# Reading a nanobody interface, substitution by substitution

The target is the DUF6673 domain-containing protein from Thomasclavelia ramosa.

Target sequence: MSLEELKKLYDIDFEDIDFLERYYNAYTKFNNRIKSIKKDGNVIEKLKKTCEYYRKFFDEIFGNGASNKLFGNKNNIRLLEETLMTLIQENERTNERMASRRMKVQPKNRAQRRNQK

Starting nanobody (VHH), numbered sequentially along the chain: QVQLVESGGGLVQPGGSLRLSCAASGFTLRNYAMSWVRQAPGEGFEWVSSILVFGVVLDGDSAKGRFTTSRDDAKNTLYLQMSNLQPEDTGVYYCATGNLINLKRKPDSWGQGTQVTVSS

Predicted complex (target, then binder):
């Protein structure tokens, strides 16, 4: 799910302290839950737990029922994963923008950035 | 340009060990689910294992108890530590993007593969 699609349903603003707090708290819990998944577990059981934890992440940021509104009753792990990455990447982009404004530095050489990635 | 380069294959005796590497360039490996697959001579592709974006490892029947999948985000490299290798593990090993548990679709990106041969 794209950032544009998410923004049609929910207010997403990583410069809003209340939103950032919900995001950070949810992300910390998510990381701890993922780490708790047993290494020796059955593949399907691991996938079910992973989907459960992805859905909890969205519900903790956007409120109870958000994961059902976003994804329905389907546990498409690729869609859940991509959508979670969309939020993480937007937070990273916001952090980079804020860091650039505080430092007031010359823009980096664009050729150097293109050659690196 | 996106590239995946497998290495670390070779000839080993039954019961031996190998560590395969998959070096990614042109993209950040950590942002994608990654898989190991293999192909024995004259056979189709077999899913070996996957690591999901947030570190959950899924092992196929061939990998359970013998193979360990990991990655090093700083080196942009995926690993397969193989132990107790048997002749049935002989084949070309590929890394690829995506969760390939249901191997009905060709992955978006494959490496060239690295040969593993288990023989007396």
């Amino acid at each position: 799910m794209s950032l544009e699609e998410l923004k049609k349903l929910y207010d997403i603003d990583f410069e809003d302290i209340d939103f950032l707090e919900r995001y950070y708290n949810a992300y910390t819990k998510f990381n701890n839950r993922i780490k708790s998944i047993k290494k020796d577990g059955n593949v399907i059981e691991k996938l079910k737990k992973t989907c459960e934890y992805y859905r909890k992440f969205f519900d903790e940021i956007f409120g109870n029922g958000a994961s059902n509104k976003l994804f329905g009753n389907k546990n498409n792990i690729r869609l859940l994963e991509e959508t979670l990455m969309t939020l993480i990447q937007e937070n990273e982009r916001t952090n980079e923008r804020m860091a650039s404004r505080r430092m007031k530095v010359q823009p980096k050489n664009r050729a150097q950035r293109r050659n690196q990635k | 340009q996106v590239q995946l380069v497998e290495s670390g294959g070779g000839l080993v005796q039954p019961g031996g060990s190998l560590r395969l590497s998959c070096a990614a360039s042109g993209f950040t490996l950590r942002n994608y689910a990654m898989s190991w697959v293999r192909q024995a001579p004259g056979e189709g592709f077999e899913w070996v294992s996957s690591i999901l974006v947030f570190g959950v490892v899924l092992d196929g029947d061939s990998a359970k108890g013998r193979f360990t999948t990991s990655r090093d985000d700083a080196k942009n490299t995926l690993y397969l530590q193989m132990s107790n290798l048997q002749p049935e593990d002989t084949g070309v090993y590929y890394c690829a993007t995506g969760n390939l548990i249901n191997l009905k679709r060709k992955p978006d990106s494959w490496g060239q593969g690295t040969q593993v041969t288990v023989s007396s």

All structures here are computed, and each effect is read from a structure prediction model's score for the interface, with no experiment to confirm it.

## 1. Val57Thr and Asn99Leu

This mutant carries Val57Thr in CDR2 and Asn99Leu in CDR3. Together they are predicted to be advantageous, and the mutant becomes the new parent. The backbone of residue 57 hydrogen-bonds to the target's Lys46 before and after, so that link does not depend on the side chain. At 99, Asn only grazes the target's Ile77, whereas Leu packs against the target's Leu47. Trading a polar side chain for a greasy one plausibly suits that neighbor, but the two substitutions are not separated.

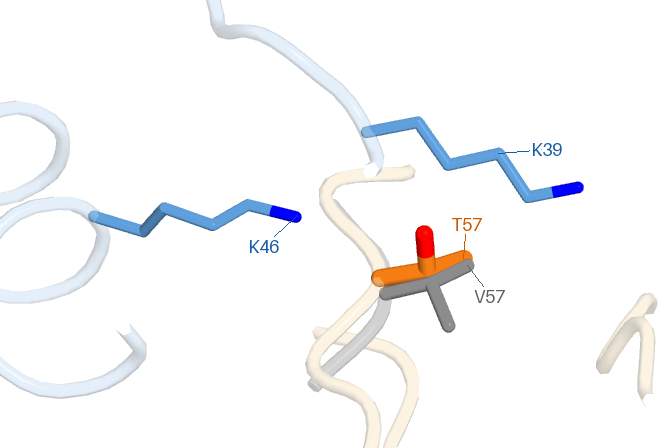
Val57Thr in close-up, with the old side chain in gray, the new one in orange and the target's Lys39 and Lys46 in blue. Here and below, any dashes link polar atoms that lie close in one sampled model; the description keeps to bonds found in a majority of the models.

## 2. Phe54Thr, Asp59His and Ile101Leu

Two CDR2 substitutions, Phe54Thr and Asp59His, join Ile101Leu in CDR3. The combination is expected to hurt badly, so the parent stays. In the parent, Phe54 sits among the target's Phe30, Tyr54, Leu84, Met85 and Ile88. Thr54 keeps Phe30 and Tyr54 and adds Ile34, but loses the other three. A small, partly polar side chain probably cannot fill a space that holds an aromatic ring. Residues 59 and 101 touch the target only lightly in both versions, though their share of the loss is unknown.

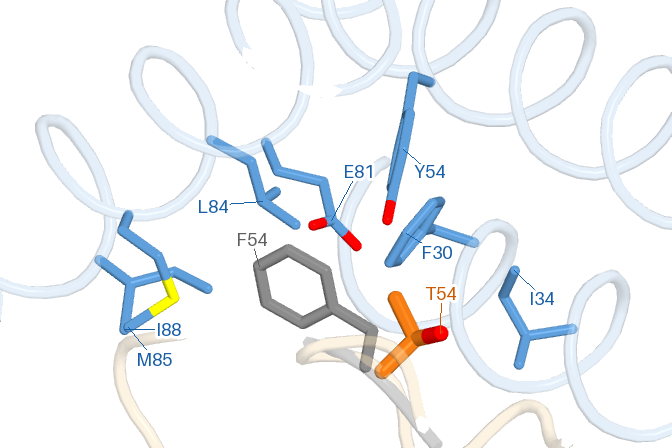
Phe54Thr beside the target's Phe30, Ile34, Tyr54, Glu81, Leu84, Met85 and Ile88.

## 3. Leu52Trp, Val53Pro and Thr57Phe

All three substitutions fall in CDR2: Leu52Trp, Val53Pro and Thr57Phe. By the score this mutant is far inferior, and the parent is kept. The parent's Leu52 packs on the target's Thr50 and Ile77, while the backbones of Val53 and Thr57 hydrogen-bond to the target's Glu81 and Lys46. The model finds no placement it trusts for the mutant, so its new contacts cannot be read. Proline has no backbone N–H to offer and Trp is much bulkier than Leu; either might contribute, but nothing here isolates them.

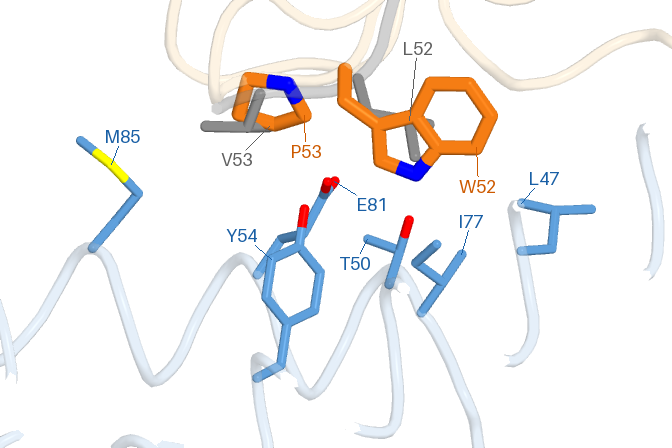
Leu52Trp and Val53Pro laid onto the earlier design's pose, near the target's Leu47, Thr50, Tyr54, Ile77, Glu81 and Met85.

## 4. Arg30Lys, Ala33Tyr and Phe54Trp

Here Arg30Lys and Ala33Tyr alter CDR1 and Phe54Trp alters CDR2. Predicted affinity is much lower, and the parent does not change. Arg30 and Ala33 make only slight contact with the target's Met85 and Glu81, whereas Phe54 packs on five target residues. The mutant's pose is too uncertain to interpret. Two of the substitutions add bulk, which may be hard to accommodate, but the cause cannot be assigned to any one of the three.

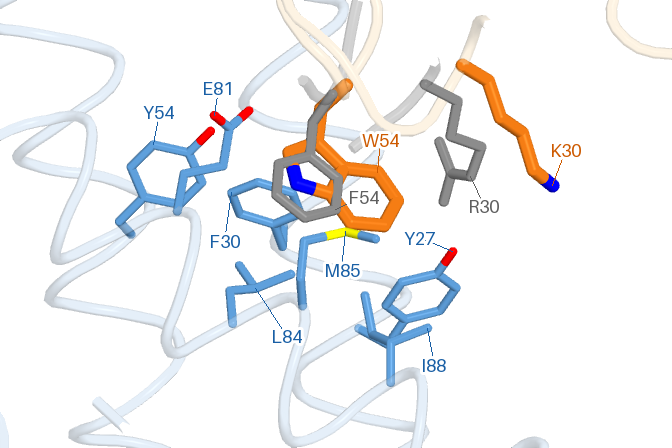
Phe54Trp and Arg30Lys, with the target's Tyr27, Phe30, Tyr54, Glu81, Leu84, Met85 and Ile88.

## 5. Phe54Trp, Asp59Ser and Leu99Ile

Phe54Trp returns, now with Asp59Ser in CDR2 and Leu99Ile in CDR3. The set is predicted to be strongly damaging; the parent remains in place. This time the pose is readable, and Trp54 keeps every packing partner of Phe54 while adding the target's Glu81. Leu99, which packs on the target's Leu47, gives way to an Ile that merely brushes Leu47 and Ile77. Ser59 also loses the slight touch Asp59 has with the target's Lys39. These small losses hardly account for so large a drop, so the contacts leave it mostly unexplained.

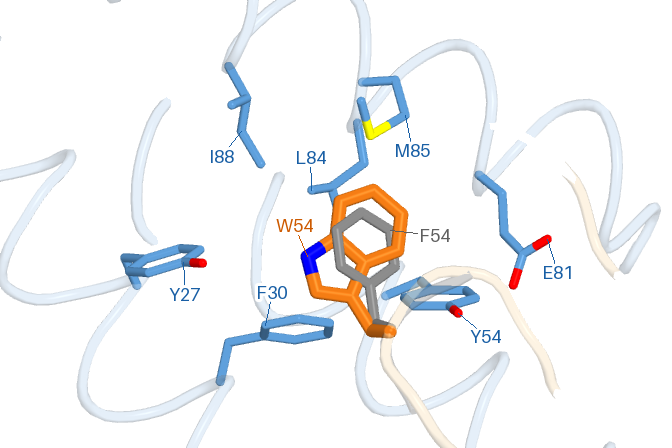
Phe54Trp against the target's Tyr27, Phe30, Tyr54, Glu81, Leu84, Met85 and Ile88.

## 6. Leu58Val

A single substitution, Leu58Val, is made in CDR2. It is predicted to be tolerated, scoring about level with the parent, which is retained. Leu58 packs on the target's Val43, Lys46 and Leu47, and Val58 packs on the same three. Both side chains are hydrophobic, which is probably why the slightly smaller one serves about as well. Because nothing else changes, this is a clean reading of the position.

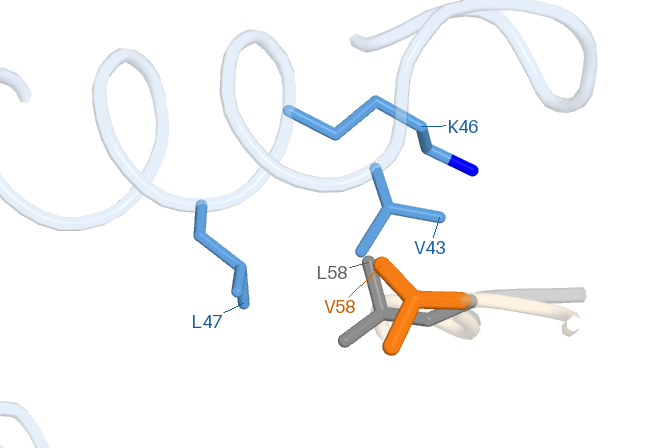
Leu58Val with the target's Val43, Lys46 and Leu47.

## 7. Leu29Ile, Asn31Glu and Ile101Leu

Leu29Ile and Asn31Glu lie in CDR1, and Ile101Leu in CDR3. The mutant is superior by the score and becomes the new parent. Asn31 only skims the target's Met85 and Gln89; Glu31 hydrogen-bonds to Gln89. Nearby, the binder's Arg30 gains a salt bridge with the target's Glu92, while Val53 stops packing on Met85. Residue 29 has no lasting target contact in either version, and residue 101 stays lightly against Val43 and Leu47. Glu's longer side chain may reach Gln89 better than Asn's does, but the benefit belongs to the set.

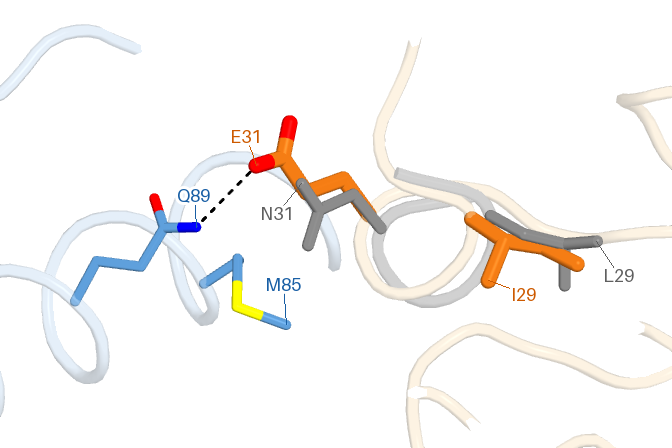
Asn31Glu and Leu29Ile, shown with the target's Met85 and Gln89.

## 8. Leu52Gly and Val53Glu

Two neighbors in CDR2 change, Leu52Gly and Val53Glu. The pair is expected to hurt severely, and the parent carries on unchanged. Leu52 packs on the target's Thr50 and Ile77; Val53 packs on the target's Glu81 and hydrogen-bonds to it through its backbone. No reliable pose emerges for the mutant. Gly removes the side chain that fills the first spot, and Glu53 puts a negative charge beside another, the target's Glu81. Either is a plausible cost, and the pair does not tell them apart.

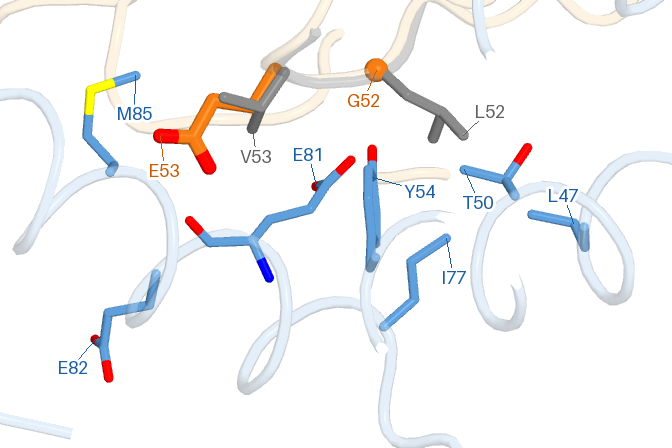
Leu52Gly and Val53Glu laid onto the earlier design's pose, near the target's Leu47, Thr50, Tyr54, Ile77, Glu81, Glu82 and Met85.

## 9. Ala33Thr and Asp59Leu

Ala33Thr modifies CDR1 and Asp59Leu modifies CDR2. Predicted affinity falls a long way, leaving the parent as it was. In this parent Asp59 forms a salt bridge with the target's Lys39; Leu59 cannot, and only grazes Val43. Residue 33 touches Glu81 faintly in both versions. The rest of CDR1 rearranges too: Arg30 loses Met85 and its salt bridge with Glu92, while Glu31 and Tyr32 take up contacts with the target's Arg78. Losing opposite-charge pairs is a reasonable explanation, though not a proven one.

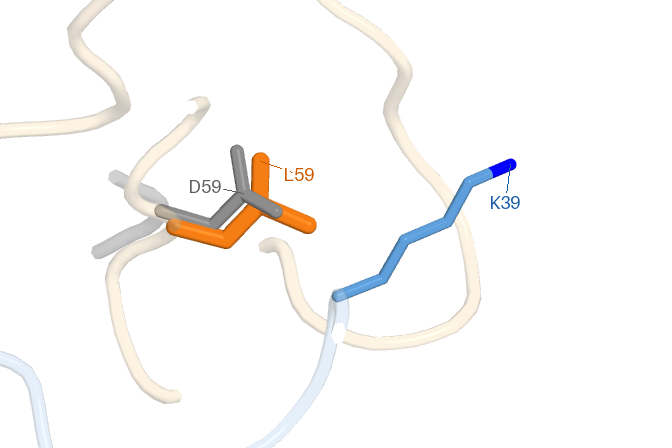
Asp59Leu and the target's Lys39.

## 10. Phe54Trp and Asp59Glu

CDR2 receives both Phe54Trp and Asp59Glu. This mutant is far inferior by the score, so the parent is not replaced. Trp54 retains all of Phe54's packing and adds a hydrogen bond to the target's Tyr27. Glu59 keeps its charge but pairs with the target's Lys46 instead of Lys39. Leu99 also gains packing on Leu47, while Arg30 loses its salt bridge with Glu92. On paper the gains match the losses, so the contacts do not explain the size of the fall. Trp's extra bulk may carry a cost that a list of neighbors does not show.

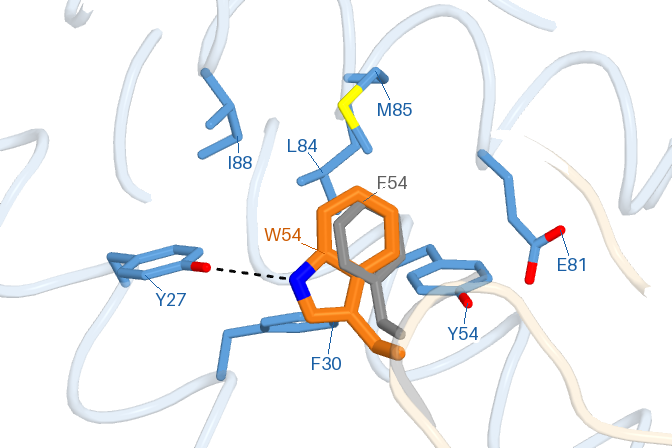
Phe54Trp with the target's Tyr27, Phe30, Tyr54, Glu81, Leu84, Met85 and Ile88.

## 11. Arg105Glu

One CDR3 substitution, Arg105Glu, reverses a side chain's charge. It is predicted to be advantageous and is carried forward as the new parent. Neither Arg105 nor Glu105 has a lasting contact with the target, so the interface offers no direct reason. The effect does belong to this substitution, since it is made alone, but its cause stays open.

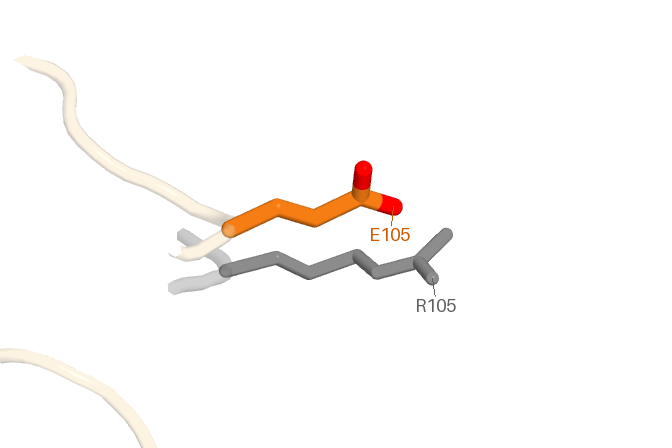
Arg105Glu, with no target residue close enough to be drawn.

## 12. Glu31Tyr, Leu58Thr and Leu101Tyr

This mutant combines Glu31Tyr in CDR1, Leu58Thr in CDR2 and Leu101Tyr in CDR3. It is predicted to be highly damaging, and the parent holds. Tyr31 packs on the target's Met85 and Gln89 but gives up Glu31's hydrogen bond to Gln89. Thr58 keeps Val43 and Leu47 and loses Lys46. Residue 101 shifts from Val43 to Leu47. Thr is close to Val in size, and Val is tolerated at 58, so polarity may be what counts against Thr there; the other two substitutions blur that reading.

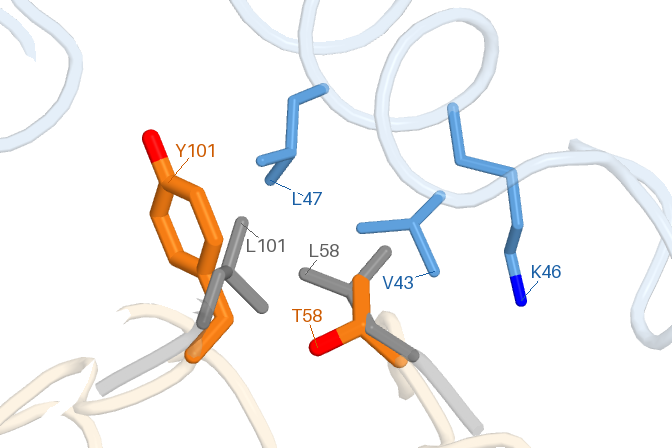
Leu58Thr and Leu101Tyr beside the target's Val43, Lys46 and Leu47.

## 13. Thr57Ala, Leu58Asn and Leu99Tyr

Thr57Ala and Leu58Asn sit side by side in CDR2, with Leu99Tyr in CDR3. Together they are expected to hurt a great deal; the parent is unchanged. Leu58 packs on the target's Val43, Lys46 and Leu47, the backbone of Thr57 hydrogen-bonds to Lys46, and Leu99 makes slight contact with Leu47 and Ile77. The model commits to no pose for the mutant. Asn is a polar replacement beside hydrophobic Val43 and Leu47, a likely handicap, though it cannot be separated from the other two.

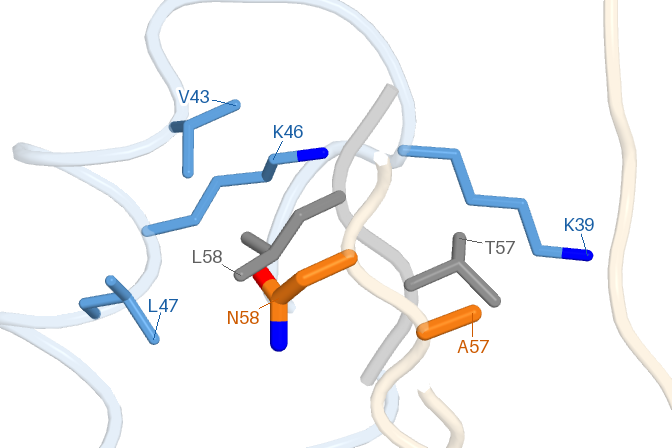
Leu58Asn and Thr57Ala, with the target's Lys39, Val43, Lys46 and Leu47.

## 14. Leu52Ile

Leu52Ile is the only substitution, in CDR2. Predicted affinity is much lower, and the parent stays. Leu52 packs on the target's Thr50 and Ile77, but Ile52 keeps only Thr50. The two side chains have the same atoms and similar greasiness and differ in where they branch, so the position seems to demand a particular shape as well as hydrophobicity. With no partner to share the blame, this is firm evidence, within the model, that Leu52 matters.

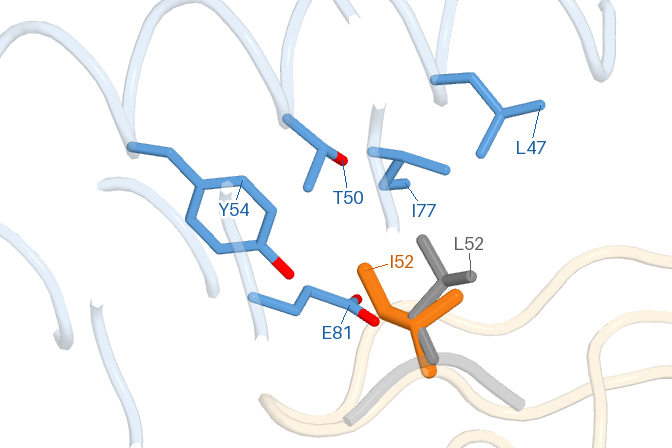
Leu52Ile near the target's Leu47, Thr50, Tyr54, Ile77 and Glu81.

## 15. Thr57Ile, Asp59Ser and Leu101Tyr

CDR2 takes Thr57Ile and Asp59Ser while CDR3 takes Leu101Tyr. The mutant is plainly inferior by the score, and the parent is retained. The backbone of residue 57 still hydrogen-bonds to the target's Lys46, and residue 59 lightly touches Val43 either way. Tyr101 packs on Val43, Ile44 and Leu47, more than Leu101 manages. The binder's Lys64 side chain also gains a hydrogen bond to the backbone of the target's Gly41. Against this, Leu52 loses its packing on Thr50. That loss may matter, but the contacts as a whole do not settle the result.

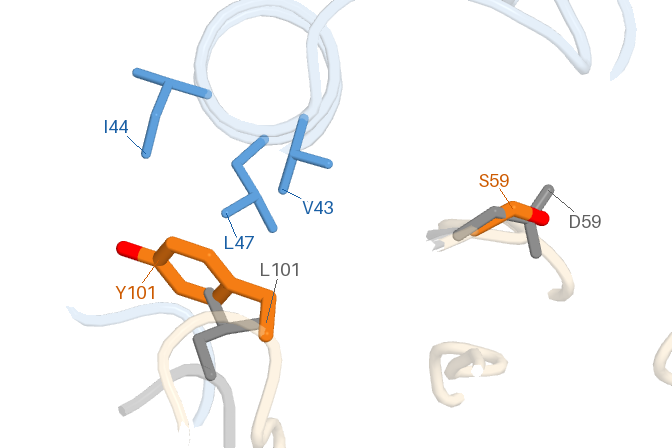
Leu101Tyr and Asp59Ser with the target's Val43, Ile44 and Leu47.

## 16. Leu52Ile, Thr57Ser and Leu58Asn

Three CDR2 residues change: Leu52Ile, Thr57Ser and Leu58Asn. The result is predicted to be severely damaging, and the parent remains. In the parent, Leu52 packs on the target's Thr50 and Ile77, Leu58 on Val43, Lys46 and Leu47, and the backbone of Thr57 bonds to Lys46. The mutant has no dependable pose. Leu52Ile is strongly damaging alone, so it probably accounts for part of the drop; what the other two add is unknown.

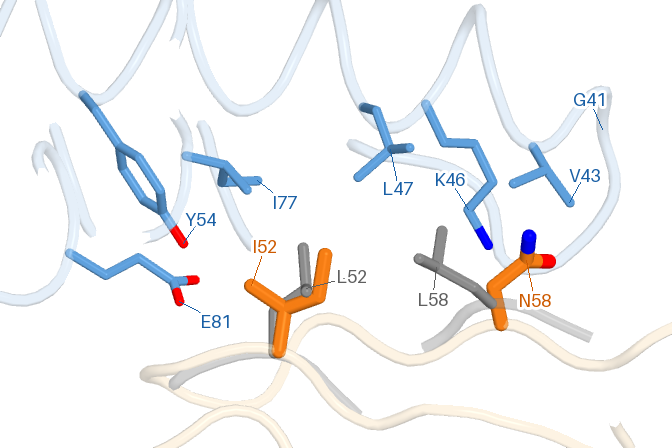
Leu52Ile and Leu58Asn laid onto the earlier design's pose, near the target's Gly41, Val43, Lys46, Leu47, Tyr54, Ile77 and Glu81.

## 17. Leu52Lys and Leu101Ile

Leu52Lys in CDR2 is paired with Leu101Ile in CDR3. The pair is expected to hurt heavily, so the parent is kept. Leu52 packs on the target's Thr50 and Ile77, and Leu101 on Val43. Again the mutant's placement is too unsure to describe. A charged Lys is poorly suited to packing on Ile77, which makes it a likely contributor, although Leu101Ile is not tested apart from it.

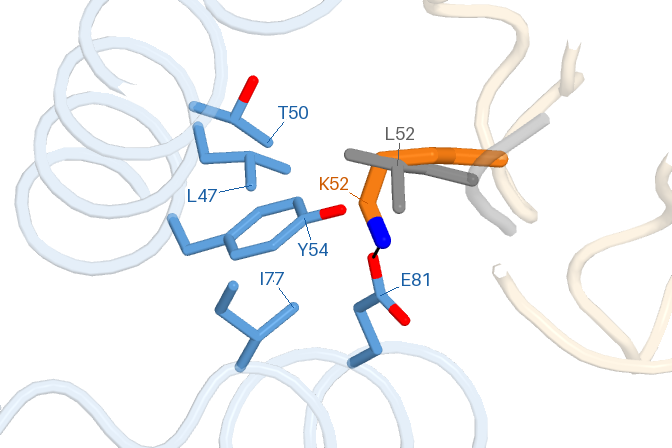
Leu52Lys with the target's Leu47, Thr50, Tyr54, Ile77 and Glu81.

## 18. Phe54Asn and Leu99Pro

Phe54Asn alters CDR2 and Leu99Pro alters CDR3. Predicted affinity drops sharply, and the parent stands. Asn54 packs on the target's Phe30 and Ile34 and hydrogen-bonds to Tyr54, but Phe54's packing on Glu81, Leu84, Met85 and Ile88 disappears. Pro99 only skims Arg78. Elsewhere, Glu105 gains a salt bridge with Arg78, while Glu31 loses its hydrogen bond to Gln89. A small polar side chain probably cannot replace the ring's broad hydrophobic contact, and one new hydrogen bond does not make up for it.

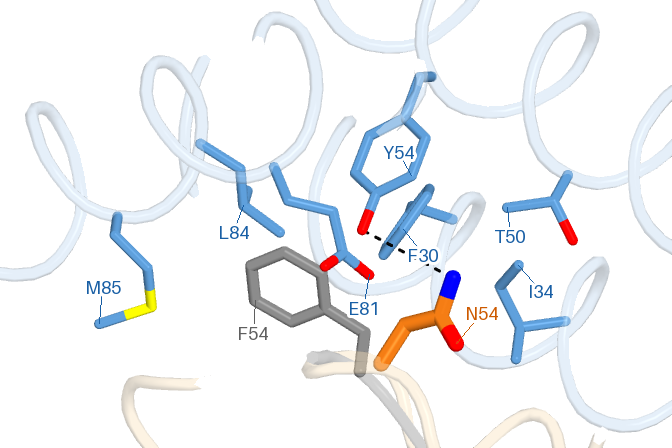
Phe54Asn among the target's Phe30, Ile34, Thr50, Tyr54, Glu81, Leu84 and Met85.

## The final design

The best design is the parent established by Arg105Glu. It differs from the start by Leu29Ile, Asn31Glu, Val57Thr, Asn99Leu, Ile101Leu and Arg105Glu, and it is far superior to the start by the score.

Final sequence: QVQLVESGGGLVQPGGSLRLSCAASGFTIREYAMSWVRQAPGEGFEWVSSILVFGVTLDGDSAKGRFTTSRDDAKNTLYLQMSNLQPEDTGVYYCATGLLLNLKEKPDSWGQGTQVTVSS

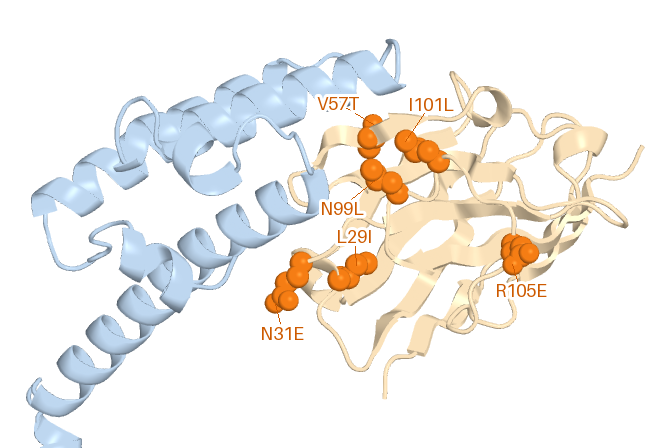
The whole final complex, with the target in pale blue, the binder in pale orange and the side chains that differ from the start as orange spheres.

## What this target wants from a binder

The predictions favor a hydrophobic CDR2 at the center of the interface. Leu52 is the best-supported position: Ile alone is strongly damaging, and Trp, Gly and Lys all appear in mutants that fare badly. The advice is to keep Leu there, against the target's Thr50 and Ile77.

Phe54 fills a largely hydrophobic site formed by the target's Phe30, Tyr54, Leu84, Met85 and Ile88. Thr, Asn and Trp all accompany large losses, Trp in three different combinations. None is tested alone, but Phe is the safest choice, and matching its contacts with a larger ring is not enough.

At 58, Leu and Val score about equally against the target's Val43, Lys46 and Leu47. The polar Thr and Asn appear only in damaging sets, so they are best avoided, with some doubt. The backbones of residues 53 and 57 hydrogen-bond to the target's Glu81 and Lys46, which favors preserving the loop's course. Thr57 belongs to the best design, and no replacement tried there, always in company, improves on it. Pro53 and Glu53 are tested only alongside changes to Leu52, so their own effects are unknown.

Charge appears to help at the edges. The final design pairs Arg30 with the target's Glu92 and Glu31 with Gln89. Asp59 is worth keeping, since His, Ser, Leu and Glu all occur in inferior mutants, though its salt bridge with Lys39 is not present in every parent.

In CDR3, Leu at 99 and 101 is favored, but only as part of combinations. Ile, Tyr and Pro at 99, and Tyr at 101, have not helped in the sets tried. Glu105 is favored on its own evidence, for reasons the contacts do not reveal. A sensible next design would hold Leu52 and Phe54 fixed and test the less certain positions one at a time.